The target was the D-alanyl carrier protein of Latilactobacillus sakei subsp. sakei, a small protein that carries D-alanine for the modification of teichoic acids. Its binding site was a mostly helical surface with acidic, polar and hydrophobic side chains, and the binder was an antibody Fv.

Target sequence: MDVENTVVEILADLTGNDDIKDDMDMDLFETGTLDSMATVQLLLELQGQLDIDVPVSEFDRNEWATPNKIIAKAKELQ

Starting Fv: VH: EVQLVESGGGLVKPGGSLKLSCAASGFTINSHSMSWVRQSPEKRLEWVATIWRGNDVTYYPDSVKGRFTISRDNAKNTLYLQMSSLRSDDTAIYYCTRRLNGAFAFAYWGQGTILTVSS VL: DIVVTQSPKFMSTSAGDRVSITCKARQDILAFLNWYQQKPGQSPKLLIYRASDRYTGVPDRFTGSGSGTDFTLTISSVQSEDVADYFCQQMLGLLATFGAGTKLELK

Folding the sequences together gives this model.
């Protein structure tokens, strides 16, 4: 399973931005690129596509703030 | 300008197989998660398959799992639904759908193709 | 599977009336509830997503409200072109499920 490509495709869909790969260190929450509803959808897609189970109550914006951080966390939790 | 056109429906006996097609235009099919939703003669809507954008990960409800396979051909910009072990309660209009970006909502629907499963 | 229950099944009303259709989820689905309209002979069309956001081109008379388990679609002044079936659909889980539908007719 290509975790990096999968995370990028999820984020592109959730944000409507097909150029996520052009700035993998962009802070998705400070820029307003992700909101709270999109965050729930992110966790559901990670569960569905990568079998990663993170309860919304345990979500930490600092650990999940950028595409690179999301990829690193996803690899850790597999 | 987004268009989805389903085809391949018909009359099939129980236990039979059929493959539906959905030709997409106005967007690249691999850049969006695609789904099939069916509508029974009683007008009940049921989601039956999803294929995620960018990869071949697929999902199905228990009602069709093991019998239906969603796939796509990126070169033809076409989505497929391969159905086998068909039952009379699979009789429905089958719609190809694309979700709204950033939301889990079916924003684009084709006109549908009719599958009838009867003796 | 997250079951959603839609009511009423059938509604007969007059042009200009205010009508409401309800959708109840068996568990908390936050705001992940969508509404669709299906006119006779047509495919379903998205009206409302995320409980209250109108999709592009949807008239202001269509309003979605609610969160958690109880959701409402309101048509503030019914027009003749609103004769249709209406469906709610939850999408909190990965497995989308639809309500049984409401048929709206004019007298």
């Amino acid at each position: 399973m290509d975790v990096e490509n999968t995370v990028v495709e999820i984020l592109a869909d959730l944000t409507g931005n097909d150029d996520i790969k052009d700035d993998m260190d962009m802070d998705l929450f400070e820029t307003g690129t992700l909101d709270s509803m999109a965050t729930v959808q992110l966790l559901l897609e990670l569960q569905g596509q990568l079998d990663i189970d993170v309860p919304v109550s345990e979500f930490d914006r600092n650990e999940w703030a950028t595409p690179n951080k999301i990829i690193a966390k996803a690899k850790e939790l597999q | 300008e987004v268009q989805l056109v389903e085809s391949g429906g018909g009359l099939v006996k129980p236990g039979g197989s059929l493959k539906l097609s959905c030709a997409a235009s106005g967007f690249t099919i691999n850049s969006h998660s695609m789904s099939w939703v069916r509508q029974s003669p009683e007008k009940r809507l049921e989601w039956v398959a999803t294929i995620w954008r960018g990869n071949d990960v697929t999902y199905y409800p228990d009602s069709v799992k093991g019998r239906f396979t969603i796939s796509r051909d990126n070169a033809k910009n076409t989505l497929y639904l391969q159905m086998s072990s068909l039952r009379s309660d699979d009789t429905a209009i089958y719609y190809c759908t694309r979700r709204l970006n950033g939301a889990f909502a079916f924003a684009y629907w084709g006109q549908g193709t009719i599958l009838t499963v009867s003796s | 599977d997250i079951v959603v229950t839609q009511s009423p099944k059938f509604m007969s009303t007059s042009a200009g009336d205010r009508v409401s259709i309800t959708c109840k989820a068996r568990q908390d689905i936050l705001a992940f509830l969508n509404w669709y309209q299906q006119k006779p002979g047509q495919s379903p069309k998205l009206l409302i997503y995320r409980a209250s956001d109108r999709y592009t081109g949807v008239p202001d008379r269509f309003t979605g409200s609610g969160s958690g388990t109880d959701f409402t679609l309101t048509i503030s002044s019914v027009q003749s072109e609103d004769v249709a079936d209406y469906f709610c659909q939850q999408m909190l889980g990965l497995l989308a499920t639809f309500g049984a539908g409401t048929k709206l007719e004019l007298k």

Heavy and light chain residues carry the prefixes H: and L:, target residues have none, and numbering runs sequentially along each chain. All structures and changes in binding were computed, and none was checked by experiment. Each trial was built on and compared with the parent sequence, meaning the best design up to that point.

Trial 1 put lysine in place of both H:Arg53 and H:Arg99, leucine in place of H:Ala103 and glutamate in place of L:Phe32. H:Arg53 had formed salt bridges with Glu9 and Asp18, and H:Arg99 with Asp13 and Glu45. H:Ala103 had no steady contact, while L:Phe32 lay against Met37, Val40 and Gln41. Predicted binding was weaker, and the complex could not be modelled reliably. Lysine may bridge paired carboxylates less well than arginine's broad guanidinium group, and glutamate probably suited the hydrophobic patch poorly.

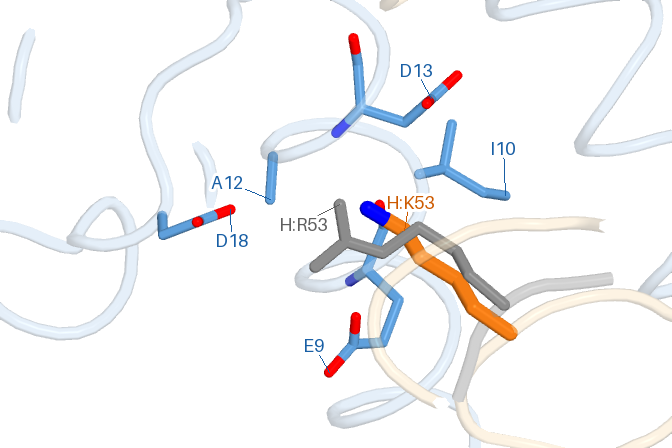
Lysine in place of H:Arg53 near Glu9, Asp13 and Asp18, with the old side chain gray, the new one orange and target residues blue. Here and below, any dashes link polar atoms that lie close in one sampled model; only those that persist from model to model count as bonds in the text.

Trial 2 tested arginine in place of L:Leu92, which only grazed Val40 and Leu44. The replacement was predicted to be tolerated, with no gain, and the parent sequence stayed. The arginine brushed Leu44 without finding an acidic partner, and L:Leu94 settled against Gly48.

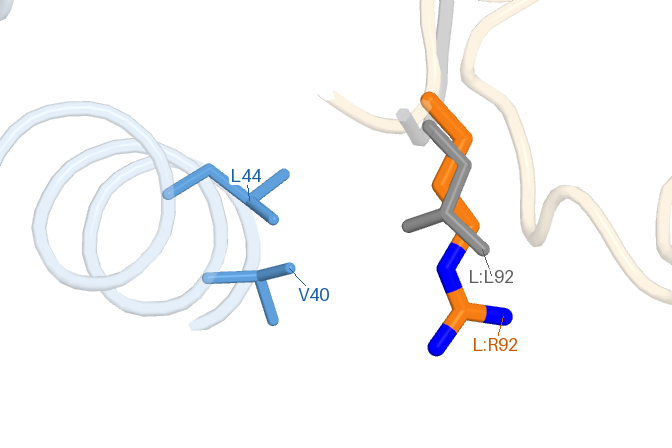
Arginine in place of L:Leu92, with Val40 and Leu44.

Trial 3 introduced leucine in place of the salt-bridging H:Arg53, glutamate in place of H:Tyr59, aspartate in place of L:Leu30 and valine in place of L:Phe32. H:Tyr59 had hydrogen-bonded to the Gly48 backbone, and both light chain residues had touched Val40. The modelled interaction got much weaker, with no dependable pose. Removing a positive charge and adding two negative ones probably suited this acidic target badly.

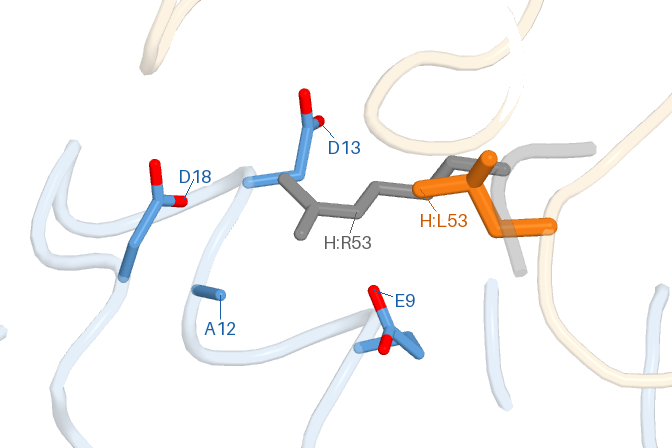
Leucine in place of H:Arg53, with Glu9, Asp13 and Asp18.

Trial 4 had arginine in place of H:Trp52 and H:Val57, glycine in place of H:Asn101 and leucine in place of H:Phe104. The tryptophan had covered Glu45 and Gln49, the valine touched Gln49, the asparagine skimmed Asp13 and the phenylalanine rested on Gln41. This variant came out far behind in the prediction and could not be placed with confidence. Added positive charge apparently did not make up for losing two aromatic rings.

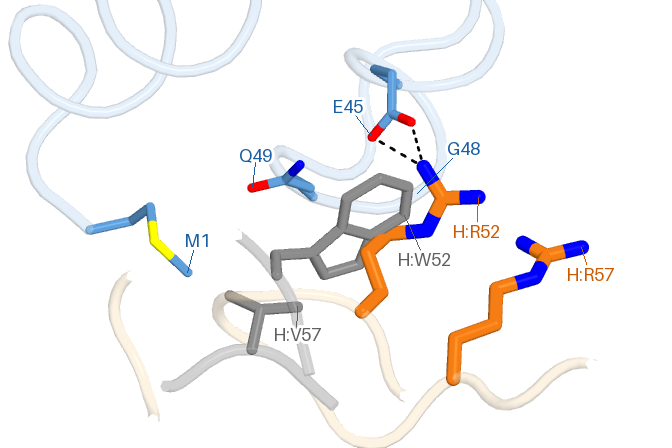
Arginine in place of H:Trp52 and H:Val57, with Glu45, Gly48 and Gln49.

Trial 5 paired lysine in place of H:Arg53, the partner of Glu9 and Asp18, with tyrosine in place of L:Leu30, which sat on Val40. The pair was predicted to bind worse. The lysine formed a salt bridge only with Asp13, the tyrosine made no lasting contact, and H:Val57 left Gln49. Either replacement could have been responsible.

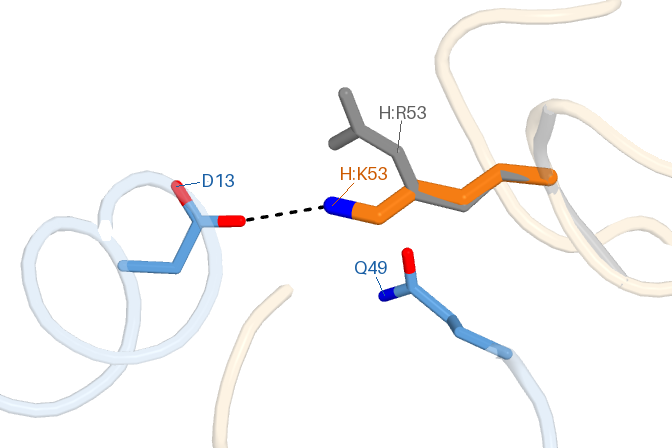
Lysine in place of H:Arg53, with Asp13 and Gln49.

Trial 6 combined valine in place of H:Ala103, tryptophan in place of H:Phe104, phenylalanine in place of L:Leu30 and arginine in place of L:Leu94. H:Phe104 had touched Gln41 and L:Leu30 had touched Val40, while the other two made little or no contact. Predicted binding was about unchanged, so the set was not kept. The tryptophan spread over Leu14, Gln41 and Glu45, the phenylalanine held Val40, and H:Tyr59 gained a hydrogen bond to Glu45. There seemed to be room for larger rings, though the extra contacts brought no net benefit.

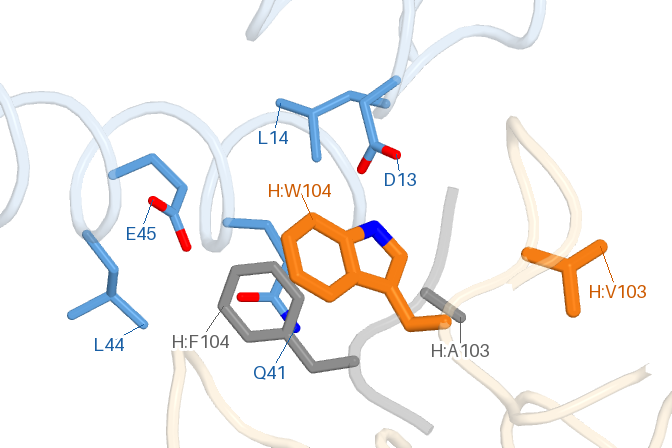
Tryptophan in place of H:Phe104 and valine in place of H:Ala103, with Leu14, Gln41 and Glu45.

Trial 7 put phenylalanine in place of H:Trp52, which lay on Glu45 and Gln49, and glycine in place of L:Ala31, which lay on Met37. The modelled interaction got stronger, and this became the parent sequence. The phenylalanine kept Gln49, the glycine hardly reached Met37, and L:Arg50 lost a salt bridge to Asp35. The H:Gly54 backbone gained a hydrogen bond to Asn5, so the smaller ring may have let the heavy chain's second binding loop sit closer, although neither replacement was tested alone.

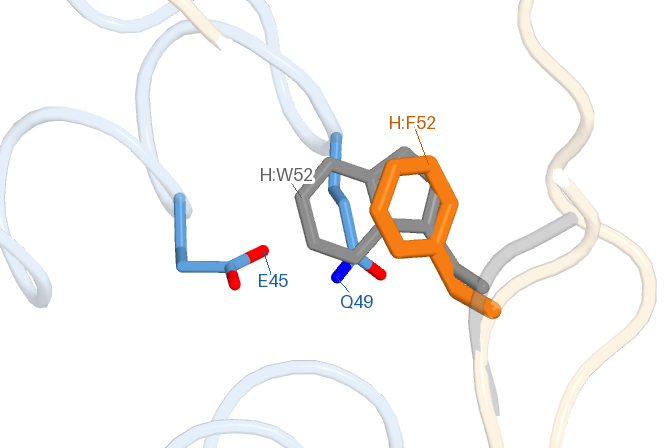
Phenylalanine in place of H:Trp52, with Glu45 and Gln49.

Trial 8 used tyrosine in place of H:Arg99 and L:Leu30, leucine in place of L:Phe32 and lysine in place of L:Arg50. H:Arg99 had bridged Asp13 and Glu45, and the three light chain residues surrounded Met37, with L:Arg50 also hydrogen-bonded to Gln41. The variant was predicted to bind worse. The pose shifted, H:Tyr99 found no stable partner, L:Leu32 kept only Gln41, and H:Arg53 traded its salt bridge with Asp18 for one with Asp13. Lost charge pairing and thinner cover of Met37 probably outweighed the new packing of L:Tyr30 on Val40.

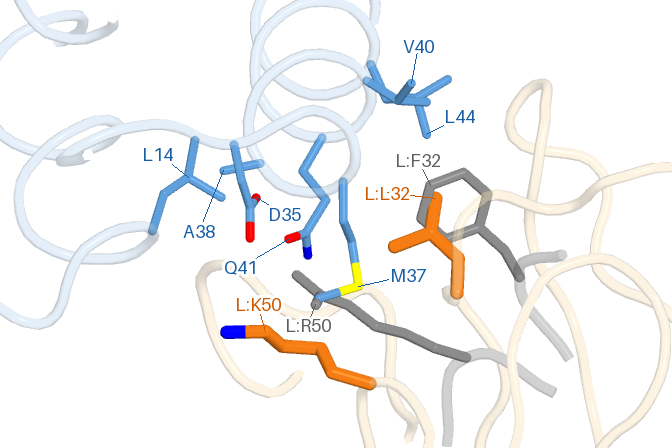
Leucine in place of L:Phe32 and lysine in place of L:Arg50, with Met37, Val40 and Gln41.

Trial 9 brought tyrosine in place of H:Arg53, phenylalanine in place of H:Gly54, alanine in place of H:Gly102 and methionine in place of L:Leu30. Alongside the arginine's salt bridges, the glycines had made backbone hydrogen bonds to Asn5 and Asp13 respectively, while the leucine was only loosely engaged. The set was predicted to be severely damaging, and no reliable pose emerged. Besides the loss of charge, new side chains may have crowded two places where the backbone approached the target closely.

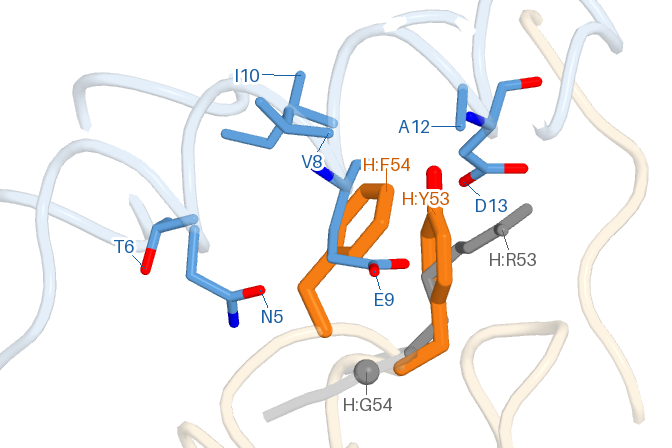
Tyrosine in place of H:Arg53 and phenylalanine in place of H:Gly54, with Asn5, Glu9 and Asp13.

Trial 10 tried asparagine in place of H:Phe52, which rested on Gln49, and serine in place of H:Gly102, whose backbone bonded to that of Asp13. Predicted binding was far weaker. The asparagine only brushed Glu45 and Gln49, the serine touched Leu14 instead of bonding to Asp13, and the H:Gly54 bond to Asn5 disappeared. Both heavy chain loops seemed to have lost their close fit.

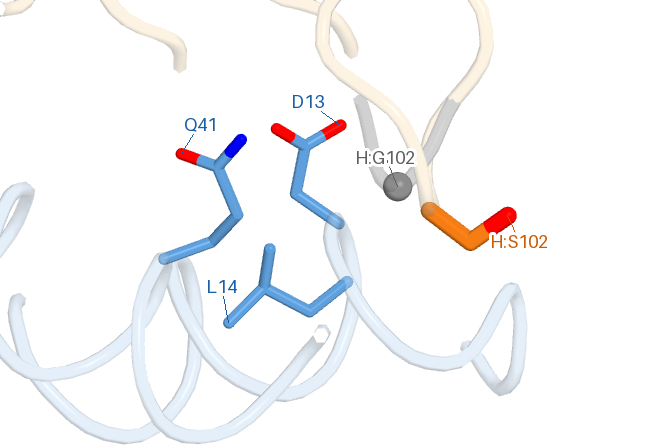
Serine in place of H:Gly102, with Asp13, Leu14 and Gln41.

Trial 11 put valine in place of H:Asn55, asparagine in place of H:Val57, tyrosine in place of H:Phe104 and alanine back in place of L:Gly31. The first two had contacted Gln49, the phenylalanine lay on Gln41, Leu44 and Glu45, and the glycine skimmed Met37. The combination came out ahead in the prediction and became the parent sequence.

H:Val55 now packed against Asn5, H:Asn57 hydrogen-bonded to Thr6 and Gln49, and L:Ala31 regained Met37. H:Tyr104 lay on Leu14, Gln41 and Glu45 and added a hydrogen bond to Glu45. The backbones of L:Met91 and L:Gly93 also bonded to Gln41, although L:Phe32 lost Val40 and L:Arg50 lost Met37. The richer hydrogen bonding plausibly explained the gain, but no single replacement could be credited.

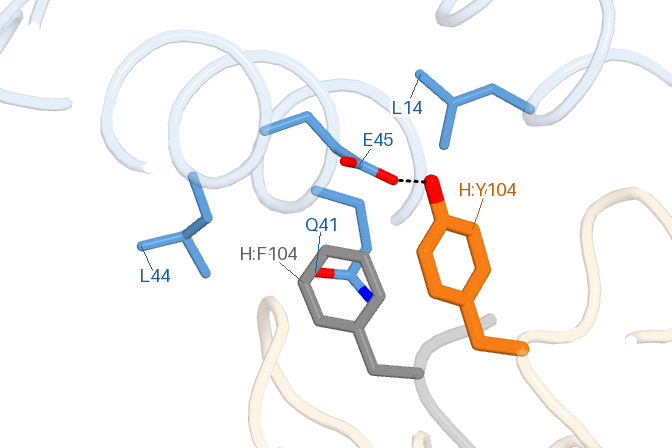
Tyrosine in place of H:Phe104, with Leu14, Gln41, Leu44 and Glu45.

Trial 12 tested tyrosine in place of H:Phe52, on Gln49, and asparagine in place of H:Gly54, whose backbone held Asn5. It was predicted to bind much worse. The tyrosine still touched Gln49 and the asparagine hydrogen-bonded to Glu9, but the bond to Asn5 was gone, as was that from L:Met91 to Gln41. The new side-chain bond was apparently a poor trade for two backbone bonds.

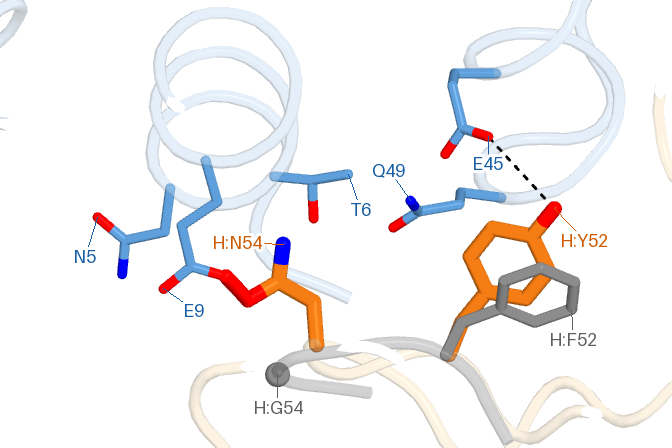
Asparagine in place of H:Gly54 and tyrosine in place of H:Phe52, with Asn5, Glu9 and Gln49.

Trial 13 had proline in place of H:Val55, which touched Asn5, and arginine in place of H:Asn57, which bonded to Thr6 and Gln49. The modelled interaction weakened sharply. The proline kept Asn5, but the arginine lay on Met1 and Thr6 without hydrogen bonds. H:Gly54 lost Asn5 and H:Arg99 lost its salt bridge to Glu45, suggesting that the rigid proline or the long arginine had disturbed the fit.

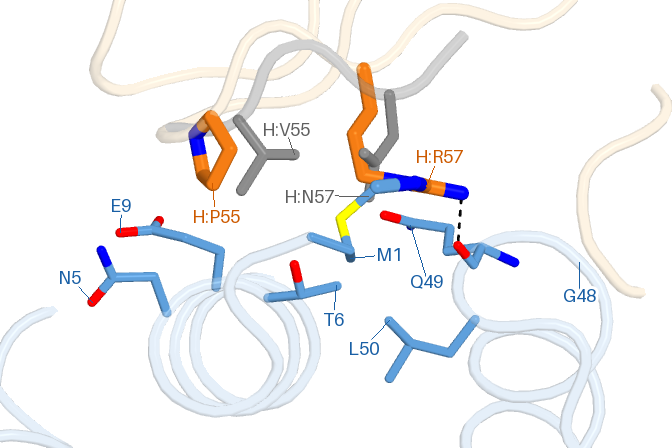
Arginine in place of H:Asn57 and proline in place of H:Val55, with Met1, Asn5, Thr6 and Gln49.

Trial 14 made one replacement, tyrosine in place of H:Arg53, which had bridged Glu9 and Asp18 and packed against Ala12 and Asp13. Predicted binding was much weaker. The Fv shifted, the tyrosine hydrogen-bonded to Gln49, and the loop let go of Asn5 as H:Asn57 moved to Gln47 and Asp51. The arginine had probably anchored the loop on the acidic patch.

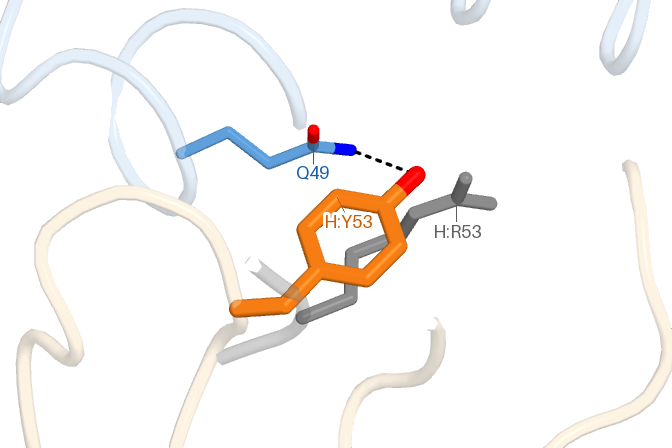
Tyrosine in place of H:Arg53, with Gln49.

Trial 15 put tyrosine in place of L:Phe32, which lay against Met37 and Gln41. This was predicted to be advantageous and was carried into the parent sequence. The ring kept both contacts and gained a hydrogen bond to the Met37 backbone. With nothing else replaced, the added hydroxyl was the likely cause.

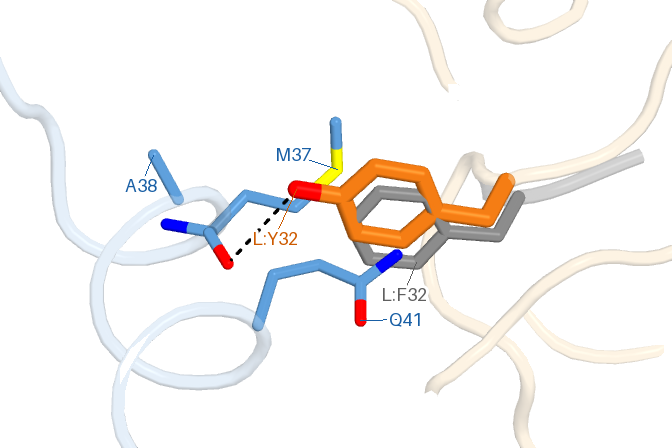
Tyrosine in place of L:Phe32, with Met37, Ala38 and Gln41.

Trial 16 combined leucine in place of H:Gly102, the backbone partner of Asp13, with isoleucine in place of L:Leu92, which sat on Leu44. The pair fell far behind in the prediction, and its pose remained uncertain. H:Gly102 was the likelier source, since alanine and serine there had also accompanied large predicted losses, though always alongside other replacements.

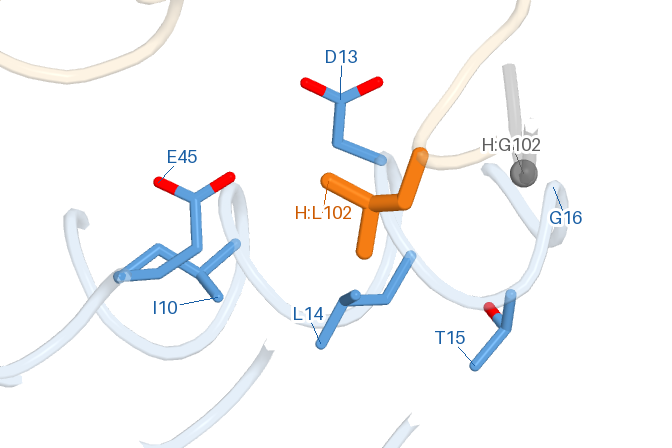
Leucine in place of H:Gly102, with Asp13, Leu14 and Thr15.

Trial 17 returned to tyrosine in place of H:Arg53, which still bridged Glu9 and Asp18 in the updated parent sequence. The replacement was predicted to be highly damaging. This time the ring lay against Glu9, but a neutral side chain could form neither salt bridge, which probably accounted for the loss.

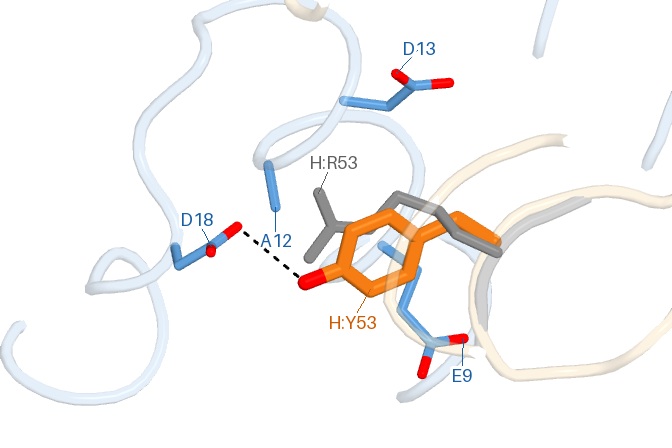
Tyrosine in place of H:Arg53, with Glu9, Asp13 and Asp18.

Trial 18 introduced asparagine in place of H:Arg53, serine in place of H:Tyr59, methionine in place of L:Ala31 and leucine in place of L:Met91. The arginine had held its two salt bridges, the tyrosine grazed Gly48, the alanine touched Met37 and the methionine's backbone bonded to Gln41. The variant was predicted to bind far worse and had no trustworthy pose. Removing the arginine's charge may have been enough, leaving the other effects unresolved.

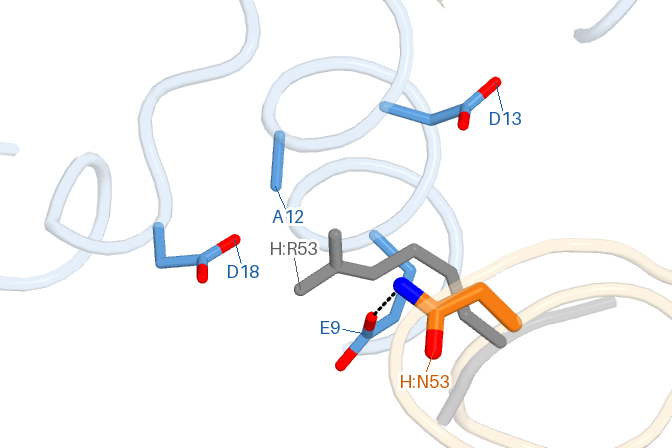
Asparagine in place of H:Arg53, with Glu9, Asp13 and Asp18.

The best design overall came from trial 15 and differed from the start by H:Phe52, H:Val55, H:Asn57, H:Tyr104 and L:Tyr32. Its interface was modelled with confidence, and its predicted binding was far stronger than that of the starting Fv.

Its sequences were: VH: EVQLVESGGGLVKPGGSLKLSCAASGFTINSHSMSWVRQSPEKRLEWVATIFRGVDNTYYPDSVKGRFTISRDNAKNTLYLQMSSLRSDDTAIYYCTRRLNGAYAFAYWGQGTILTVSS VL: DIVVTQSPKFMSTSAGDRVSITCKARQDILAYLNWYQQKPGQSPKLLIYRASDRYTGVPDRFTGSGSGTDFTLTISSVQSEDVADYFCQQMLGLLATFGAGTKLELK

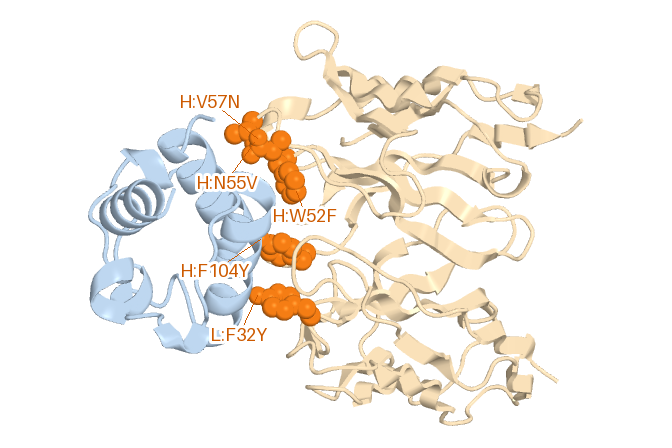
The whole final complex, with the target pale blue, the binder pale orange and side chains that differ from the start as orange spheres.

The predictions favored arginines facing the target's acidic residues: H:Arg53 for Glu9 and Asp18 and, on less direct evidence, H:Arg99 for Asp13 and Glu45. They favored glycine at H:54 and H:102, where the backbone bonded to Asn5 and Asp13. Around these, the preferred set was phenylalanine at H:52 against Gln49, valine at H:55 against Asn5, and asparagine at H:57 bonding to Gln49. Tyrosine suited L:32 and H:104, packing against the target while bonding to the Met37 backbone and Glu45 respectively. The changes to avoid were replacing either arginine, even with lysine, adding side chains at the two glycines, removing the ring at H:52 or L:32, and putting arginine at H:57 or acidic residues near Met37 and Val40. Of these warnings, only the one about H:Arg53 rested on a replacement tested alone.